# Side-chain changes in a nanobody against a DUF982 protein

The site on this DUF982 domain-containing protein from Rhizobiaceae is a largely helical surface where leucine, methionine and phenylalanine lie among acidic and basic residues. A binder has to cover the nonpolar groups without cutting the charged ones off from water or a polar partner. The structures and outcomes described here are all computed, and none comes from a measurement.

Target sequence: MIDRRAELGLWIPRLETILISRGVLSDDGELVAQVGSRFPKDVEDALDGFIENPIELMGLLKICRDACDGRPLSPAVLMAAHLMTREVLQALEAAGAIDFKH

Starting nanobody: ELQLVESGGGLVQAGGSLTVSCAASGFTFSKSVLHWSRQAPGKERELVATIFRSGTLYYADTVKGRFTISRDNAKNTLYLQMNSLKPEDTAMYYCARLTINSILYGYWGQGTQVTVSG

Structure prediction before any mutation:
């Protein structure tokens, strides 16, 4: 049995660390003002249109943060957010310059 | 513009098989992550199967081993082959891109009804 909220709890800090290091998020977890409507080139290339723009990414992060906080989510939304976060992480980690200590 | 049209549903007896299809247009099919969801009356939507750009597959535990998702990039068509059908599989089946908009705002097509009688 997969505990999707627990897995997101492990994945979201990793994702946020990557996004901070790539200049997408500030240290407080908010979108960097200079990013605007497009990702930095390395992030845009890694995501390859799966997440089209930073606003959509923040939408995913909001769902994932709600999941980690135990807030109500429909099972379909939780499942989709879990799968999408896995895809984003895999794409960014494959392209990443960040050394992730497991 | 963006279109996803489900078809192939119907009435089938328990233990039987059925394939539903989804014809897509208006987006780059081969670069999309696509999924089937279902919703029975009075129940919440369930994400049934997903096919990723790499070809990696996901299935809900309730259908694993019985359902197969596939796509034909040449025909822009997504499939769900359903075997060993149970009455619990009775639902409206929807296809969609796996995107924030489809998840949050419910941009689903009309769906195709699958009814499994015991």

Residues are numbered sequentially along each chain, not by an antibody scheme. Each trial is compared with the template, the best design up to that point.

Trial 1. T50Y in CDR2 is combined with I100T in CDR3. Binder Thr50 grazes target Leu83, while Ile100 rests against target Glu56, Leu60 and Met84. The pair is predicted to be severely damaging, and no reliable bound model emerges. Crowding by tyrosine or the loss of nonpolar surface at position 100 could be responsible.

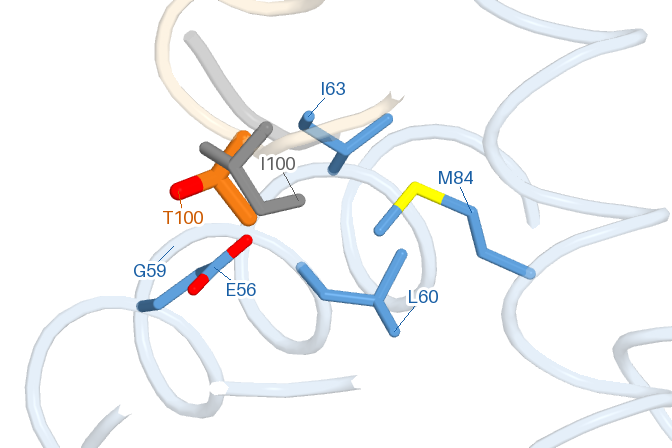
I100T beside target Glu56, Leu60 and Met84, with the old side chain gray, the new one orange and target residues blue. The close-ups each come from a single predicted structure, whose polar contacts are dashed; the text goes by what most predictions agree on, which may be fewer bonds.

Trial 2. Y58D replaces a CDR2 tyrosine that hydrogen-bonds to target Arg4 and lies against Met79 and Leu83. The change is predicted to be advantageous and enters the template. Asp58 keeps the Leu83 contact and forms a salt bridge with target Arg86, while binder Arg53 gains contact with target Phe50. A small polar group may suit this arginine-flanked spot better than a ring.

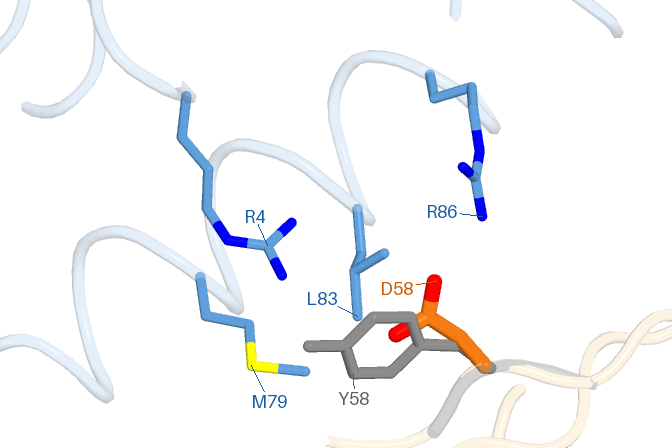
Y58D with target Arg4, Met79, Leu83 and Arg86.

Trial 3. I100L alters the isoleucine that touches target Glu56, Leu60 and Met84 and makes a backbone hydrogen bond to Glu56. It is predicted to be tolerated, with no clear gain, so the template stays. Leu100 meets target Gly59, Leu60 and Ile63, apparently exchanging one set of contacts for a comparable one.

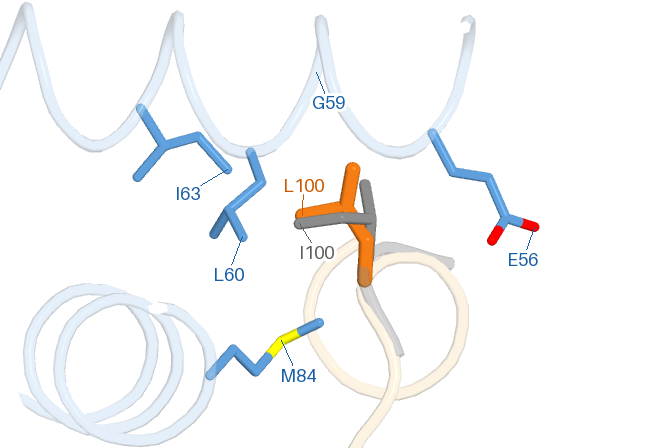
I100L with target Glu56, Gly59, Leu60, Ile63 and Met84.

Trial 4. L104T replaces a CDR3 leucine that leans on target Ile63. This is predicted to be damaging. Thr104 scarcely reaches Ile63, and binder Ile103 loses target Val77, suggesting that a shorter, more polar residue loosens this nonpolar patch.

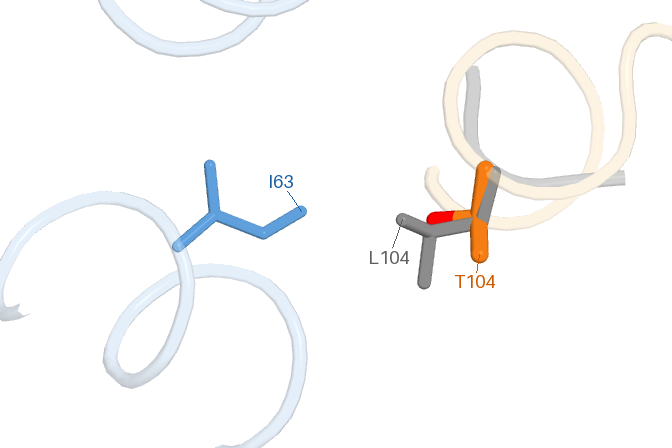
L104T beside target Ile63.

Trial 5. V33N changes a CDR1 valine in contact with target Phe50 and Glu87. The predicted effect is damaging. Asn33 retains only Phe50, and the salt bridge of binder Arg53 moves from target Glu87 to Asp48. The amide probably fits less well than valine and unsettles the nearby arginine.

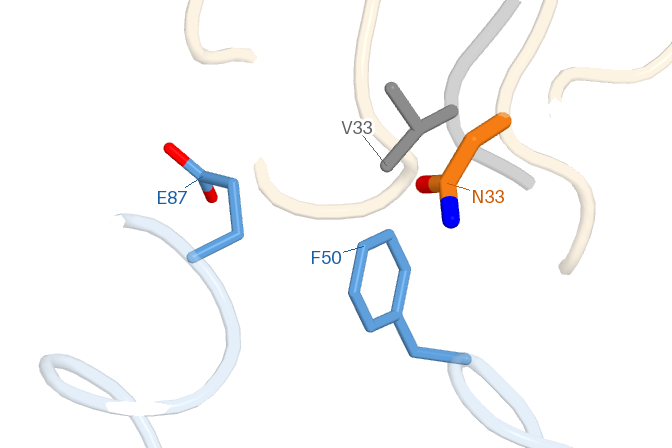
V33N with target Phe50 and Glu87.

Trial 6. T99S removes a methyl group from a CDR3 residue that only brushes target Glu56 and Met84. It is predicted to be damaging. Ser99 is equally peripheral, but binder Ile103 loses target Met84, so threonine may help to shape the loop.

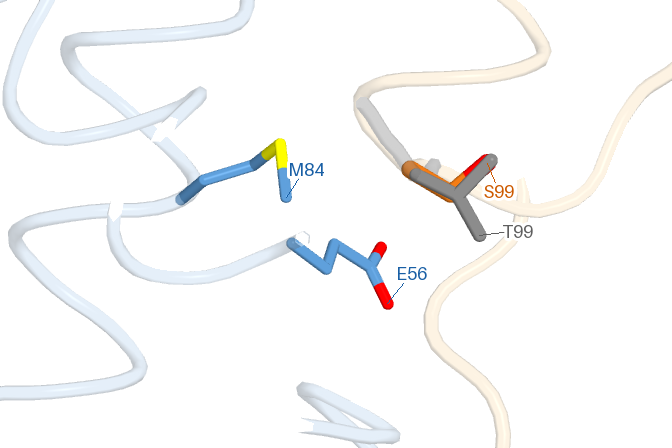
T99S with target Glu56 and Met84.

Trial 7. L57T alters a CDR2 residue with no lasting target contact. The change is predicted to be advantageous and is carried forward. Thr57 also stays off the target, although binder Arg53 now packs against target Glu87. The contacts offer no direct explanation for the gain.

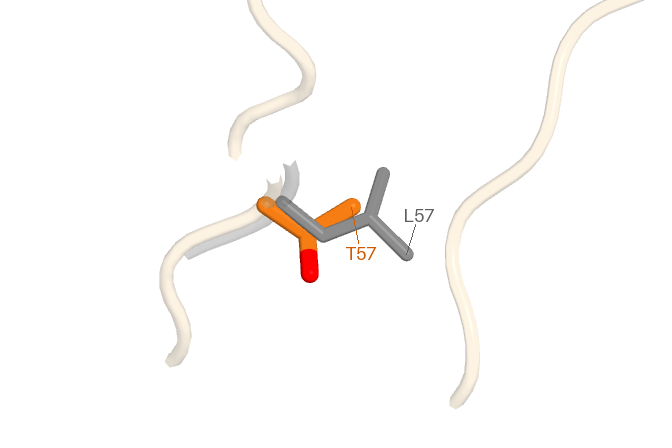
L57T, with no target residue near enough to draw.

Trial 8. F52W and L98I are made together. Phe52 in CDR2 lies against target Leu83, Arg86 and Glu87, and Leu98 in CDR3 against target Ala80 and Met84. The combination is predicted to be severely damaging, and the nanobody cannot be placed with confidence. The larger ring, the shifted branch point or both may disrupt the fit.

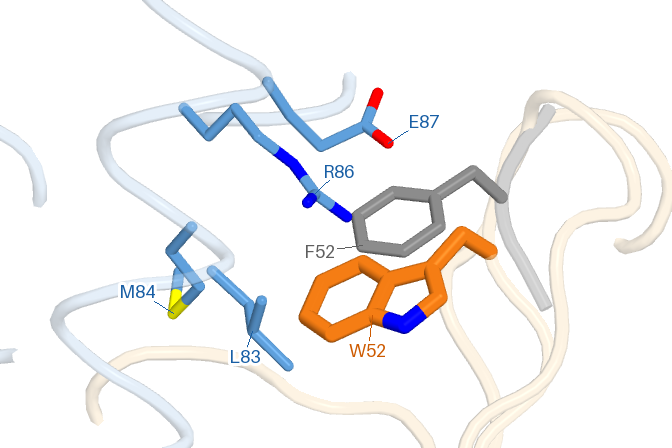
F52W with target Leu83, Met84, Arg86 and Glu87.

Trial 9. V33M puts a longer side chain in place of the valine touching target Phe50 and Glu87. It is predicted to be damaging. Met33 keeps both contacts and adds target Leu83, so lost contact is not the cause. Confining a long, flexible chain may cost more than it returns.

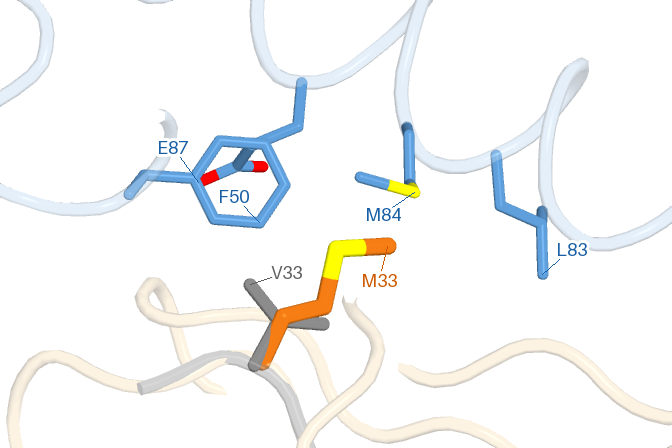
V33M with target Phe50, Leu83, Met84 and Glu87.

Trial 10. L98I alone alters the leucine on target Ala80 and Met84. The change is predicted to be damaging. Ile98 trades Ala80 for target Leu83. Binder Ser54 gains a hydrogen bond to target Gln90, but binder Asp58 loses Leu83 and binder Arg97 loses its salt bridge to target Glu52. Branching near the backbone seems to shift the interface, and the steeper decline in trial 8 suggests that F52W adds harm of its own.

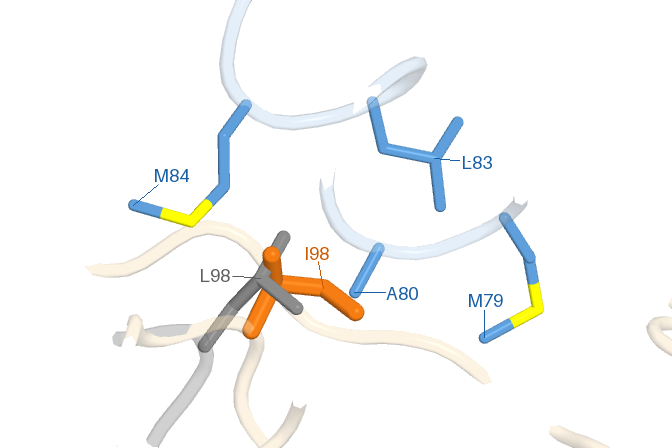
L98I with target Met79, Ala80, Leu83 and Met84.

Trial 11. R53K is paired with L98I. Arg53 in CDR2 hydrogen-bonds to the backbone of target Leu47, touches Phe50 and Glu87, and forms a salt bridge with Glu87; binder Leu98 touches target Ala80 and Met84. The pair is predicted to be severely damaging and yields no dependable complex. Since L98I alone costs less, lysine probably contributes, keeping the charge but lacking arginine's flat array of hydrogen-bond donors.

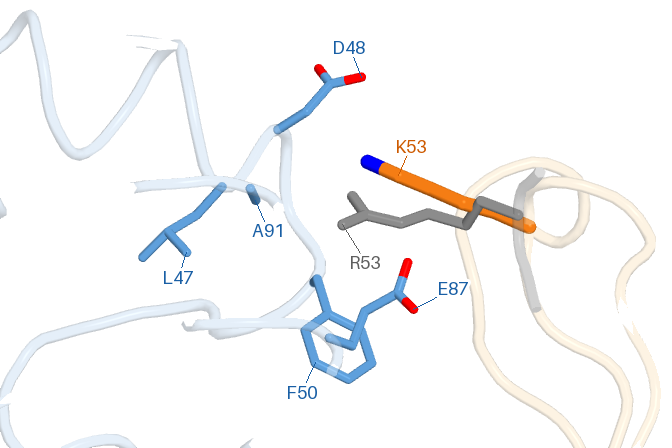
R53K with target Leu47, Asp48, Phe50 and Glu87.

Trial 12. V33I adds one carbon to the valine against target Phe50 and Glu87. This is predicted to be damaging. Ile33 holds both contacts, but binder Arg53 no longer packs against Glu87. Taken with asparagine and methionine, this points to a space sized for valine.

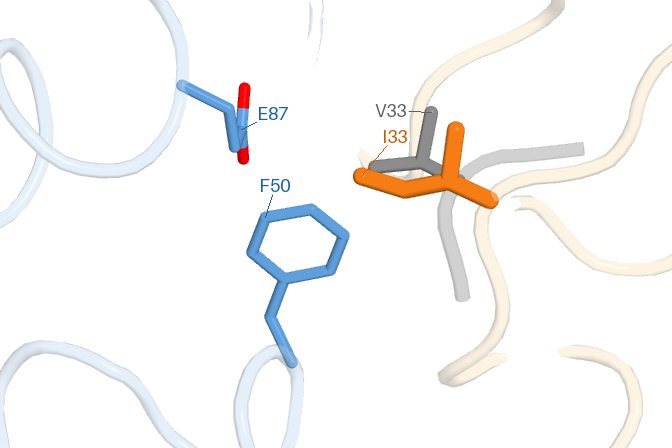
V33I with target Phe50 and Glu87.

Trial 13. D58N neutralizes an aspartate whose only steady contact in the current template is target Leu83. The change is predicted to be tolerated but is not kept. Asn58 makes the same contact, which suggests that charge is not essential here.

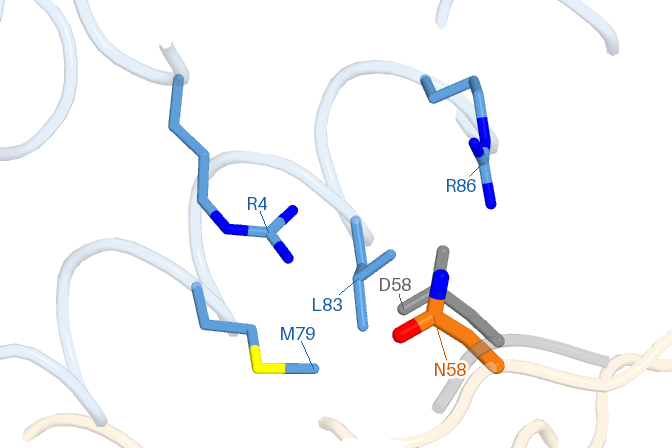
D58N with target Arg4, Met79, Leu83 and Arg86.

Trial 14. R53H replaces the arginine that engages target Phe50, Glu87 and the Leu47 backbone. The predicted effect is damaging. His53 only skims Glu87, and binder Val33 loses that residue. Histidine is shorter and mostly uncharged, and probably cannot span these partners.

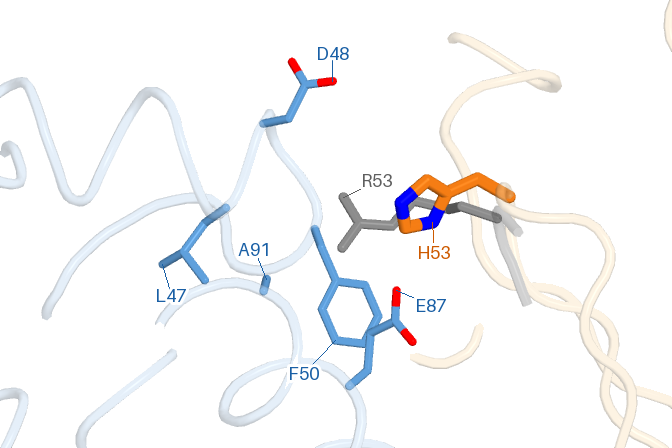
R53H with target Leu47, Asp48, Phe50 and Glu87.

Trial 15. R53Y exchanges the same arginine, with its links to target Leu47, Phe50 and Glu87, for tyrosine. It is predicted to be severely damaging. Tyr53 makes no persistent target contact, and binder Val33 again loses Glu87. A rigid, neutral ring appears ill suited to a carboxylate and a backbone acceptor.

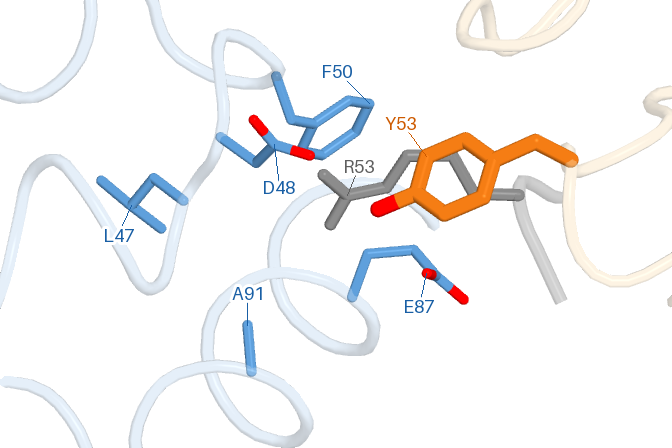
R53Y with target Leu47, Asp48, Phe50 and Glu87.

Trial 16. D58Y puts tyrosine back in place of the aspartate on target Leu83. The reversal is predicted to be damaging, in agreement with trial 2. Tyr58 hydrogen-bonds to target Arg4 and touches Arg4, Met79 and Leu83. These broader contacts do not explain the decline, though the ring's bulk may hinder the fit.

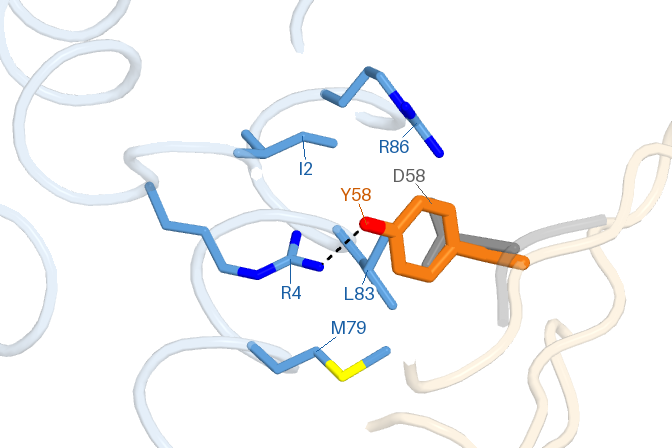
D58Y with target Arg4, Met79, Leu83 and Arg86.

Trial 17. T56D accompanies I100L. Thr56 in CDR2 has no stable target contact, while Ile100 touches target Glu56, Leu60 and Met84. The pair is predicted to be advantageous, and both changes join the template. Binder Asp56 forms a salt bridge with target Arg86, and Leu100 rests on target Glu56 and Gly59, with a backbone hydrogen bond to Glu56. Because I100L alone is neutral on an earlier template, the salt bridge is the likelier source of the gain.

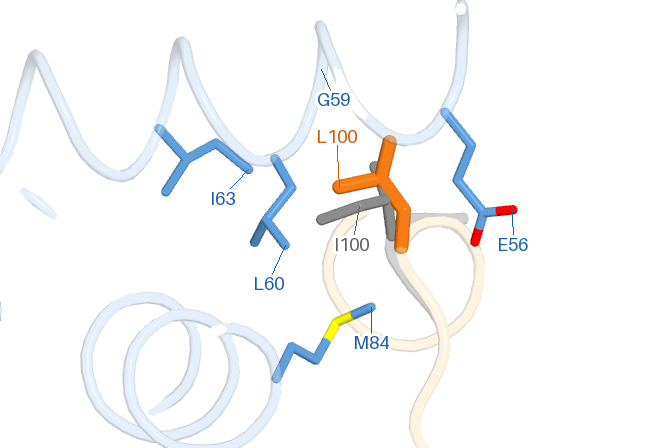
I100L with target Glu56, Gly59, Leu60, Ile63 and Met84.

Trial 18. R53F substitutes phenylalanine for the arginine spanning target Leu47, Phe50 and Glu87. The change is predicted to be severely damaging and leaves no trustworthy bound arrangement. Phenylalanine can supply neither the hydrogen bond nor the salt bridge, which probably accounts for the loss.

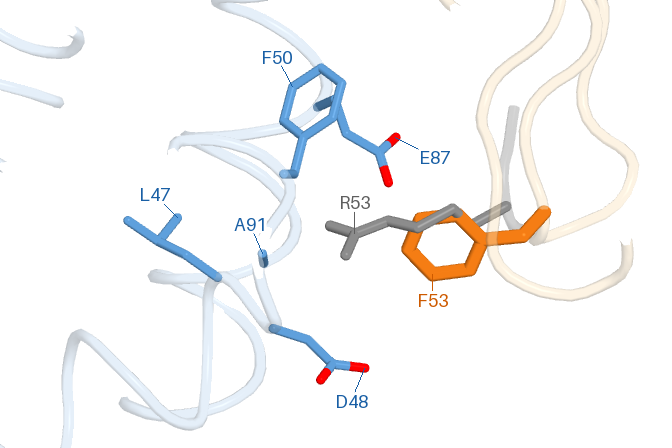
R53F with target Leu47, Asp48, Phe50 and Glu87.

Trial 19. F52Q is combined with D58I. Binder Phe52 covers target Leu83, Arg86 and Glu87, while Asp58 touches Leu83 and now forms a salt bridge with target Arg4. Together they are predicted to be severely damaging. Gln52 hardly reaches the ring's former partners, and Ile58 keeps Leu83 but loses the salt bridge. Either loss may matter, and this trial does not separate them.

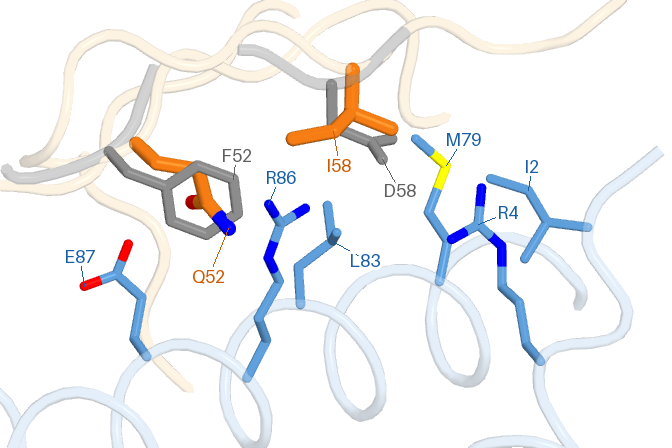
D58I and F52Q with target Arg4, Met79, Leu83, Arg86 and Glu87.

The best design overall is that of trial 17. It carries T56D, L57T, Y58D and I100L, has a confidently modelled interface, and is predicted to be far better than the start.

Final nanobody: ELQLVESGGGLVQAGGSLTVSCAASGFTFSKSVLHWSRQAPGKERELVATIFRSGDTDYADTVKGRFTISRDNAKNTLYLQMNSLKPEDTAMYYCARLTLNSILYGYWGQGTQVTVSG

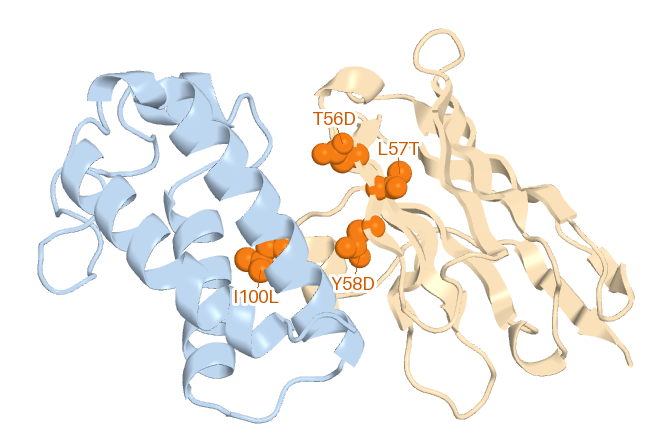
The final complex, with the target pale blue, the binder pale orange and side chains that differ from the start as orange spheres.

The predictions favor a closely fitted nonpolar center with polar partners around it. In the binder, Phe52, Leu98 and Ile103 cover the target's helical surface from Val77 to Glu87, supported by Thr50 and framework Leu47. Position 53 calls for arginine, which links target Glu87, Phe50 and the Leu47 backbone, and position 33 for a compact valine beside it. Near target Arg86 and Arg4, the preference is for aspartate at binder position 56 and a small polar residue, aspartate or asparagine, at 58. Position 100 accepts leucine or isoleucine, leucine is preferred to threonine at 104, and threonine is favored at 57 and 99 despite little direct contact.

The predictions argue against rings at binder positions 53 and 58, larger or polar residues at 33, and isoleucine at 98. Replacing Phe52, or placing lysine at 53, tyrosine at 50 or threonine at 100, also looks unfavorable, although that evidence comes only from paired changes. As Met33 and Tyr58 show, touching more of the target does not by itself improve predicted binding.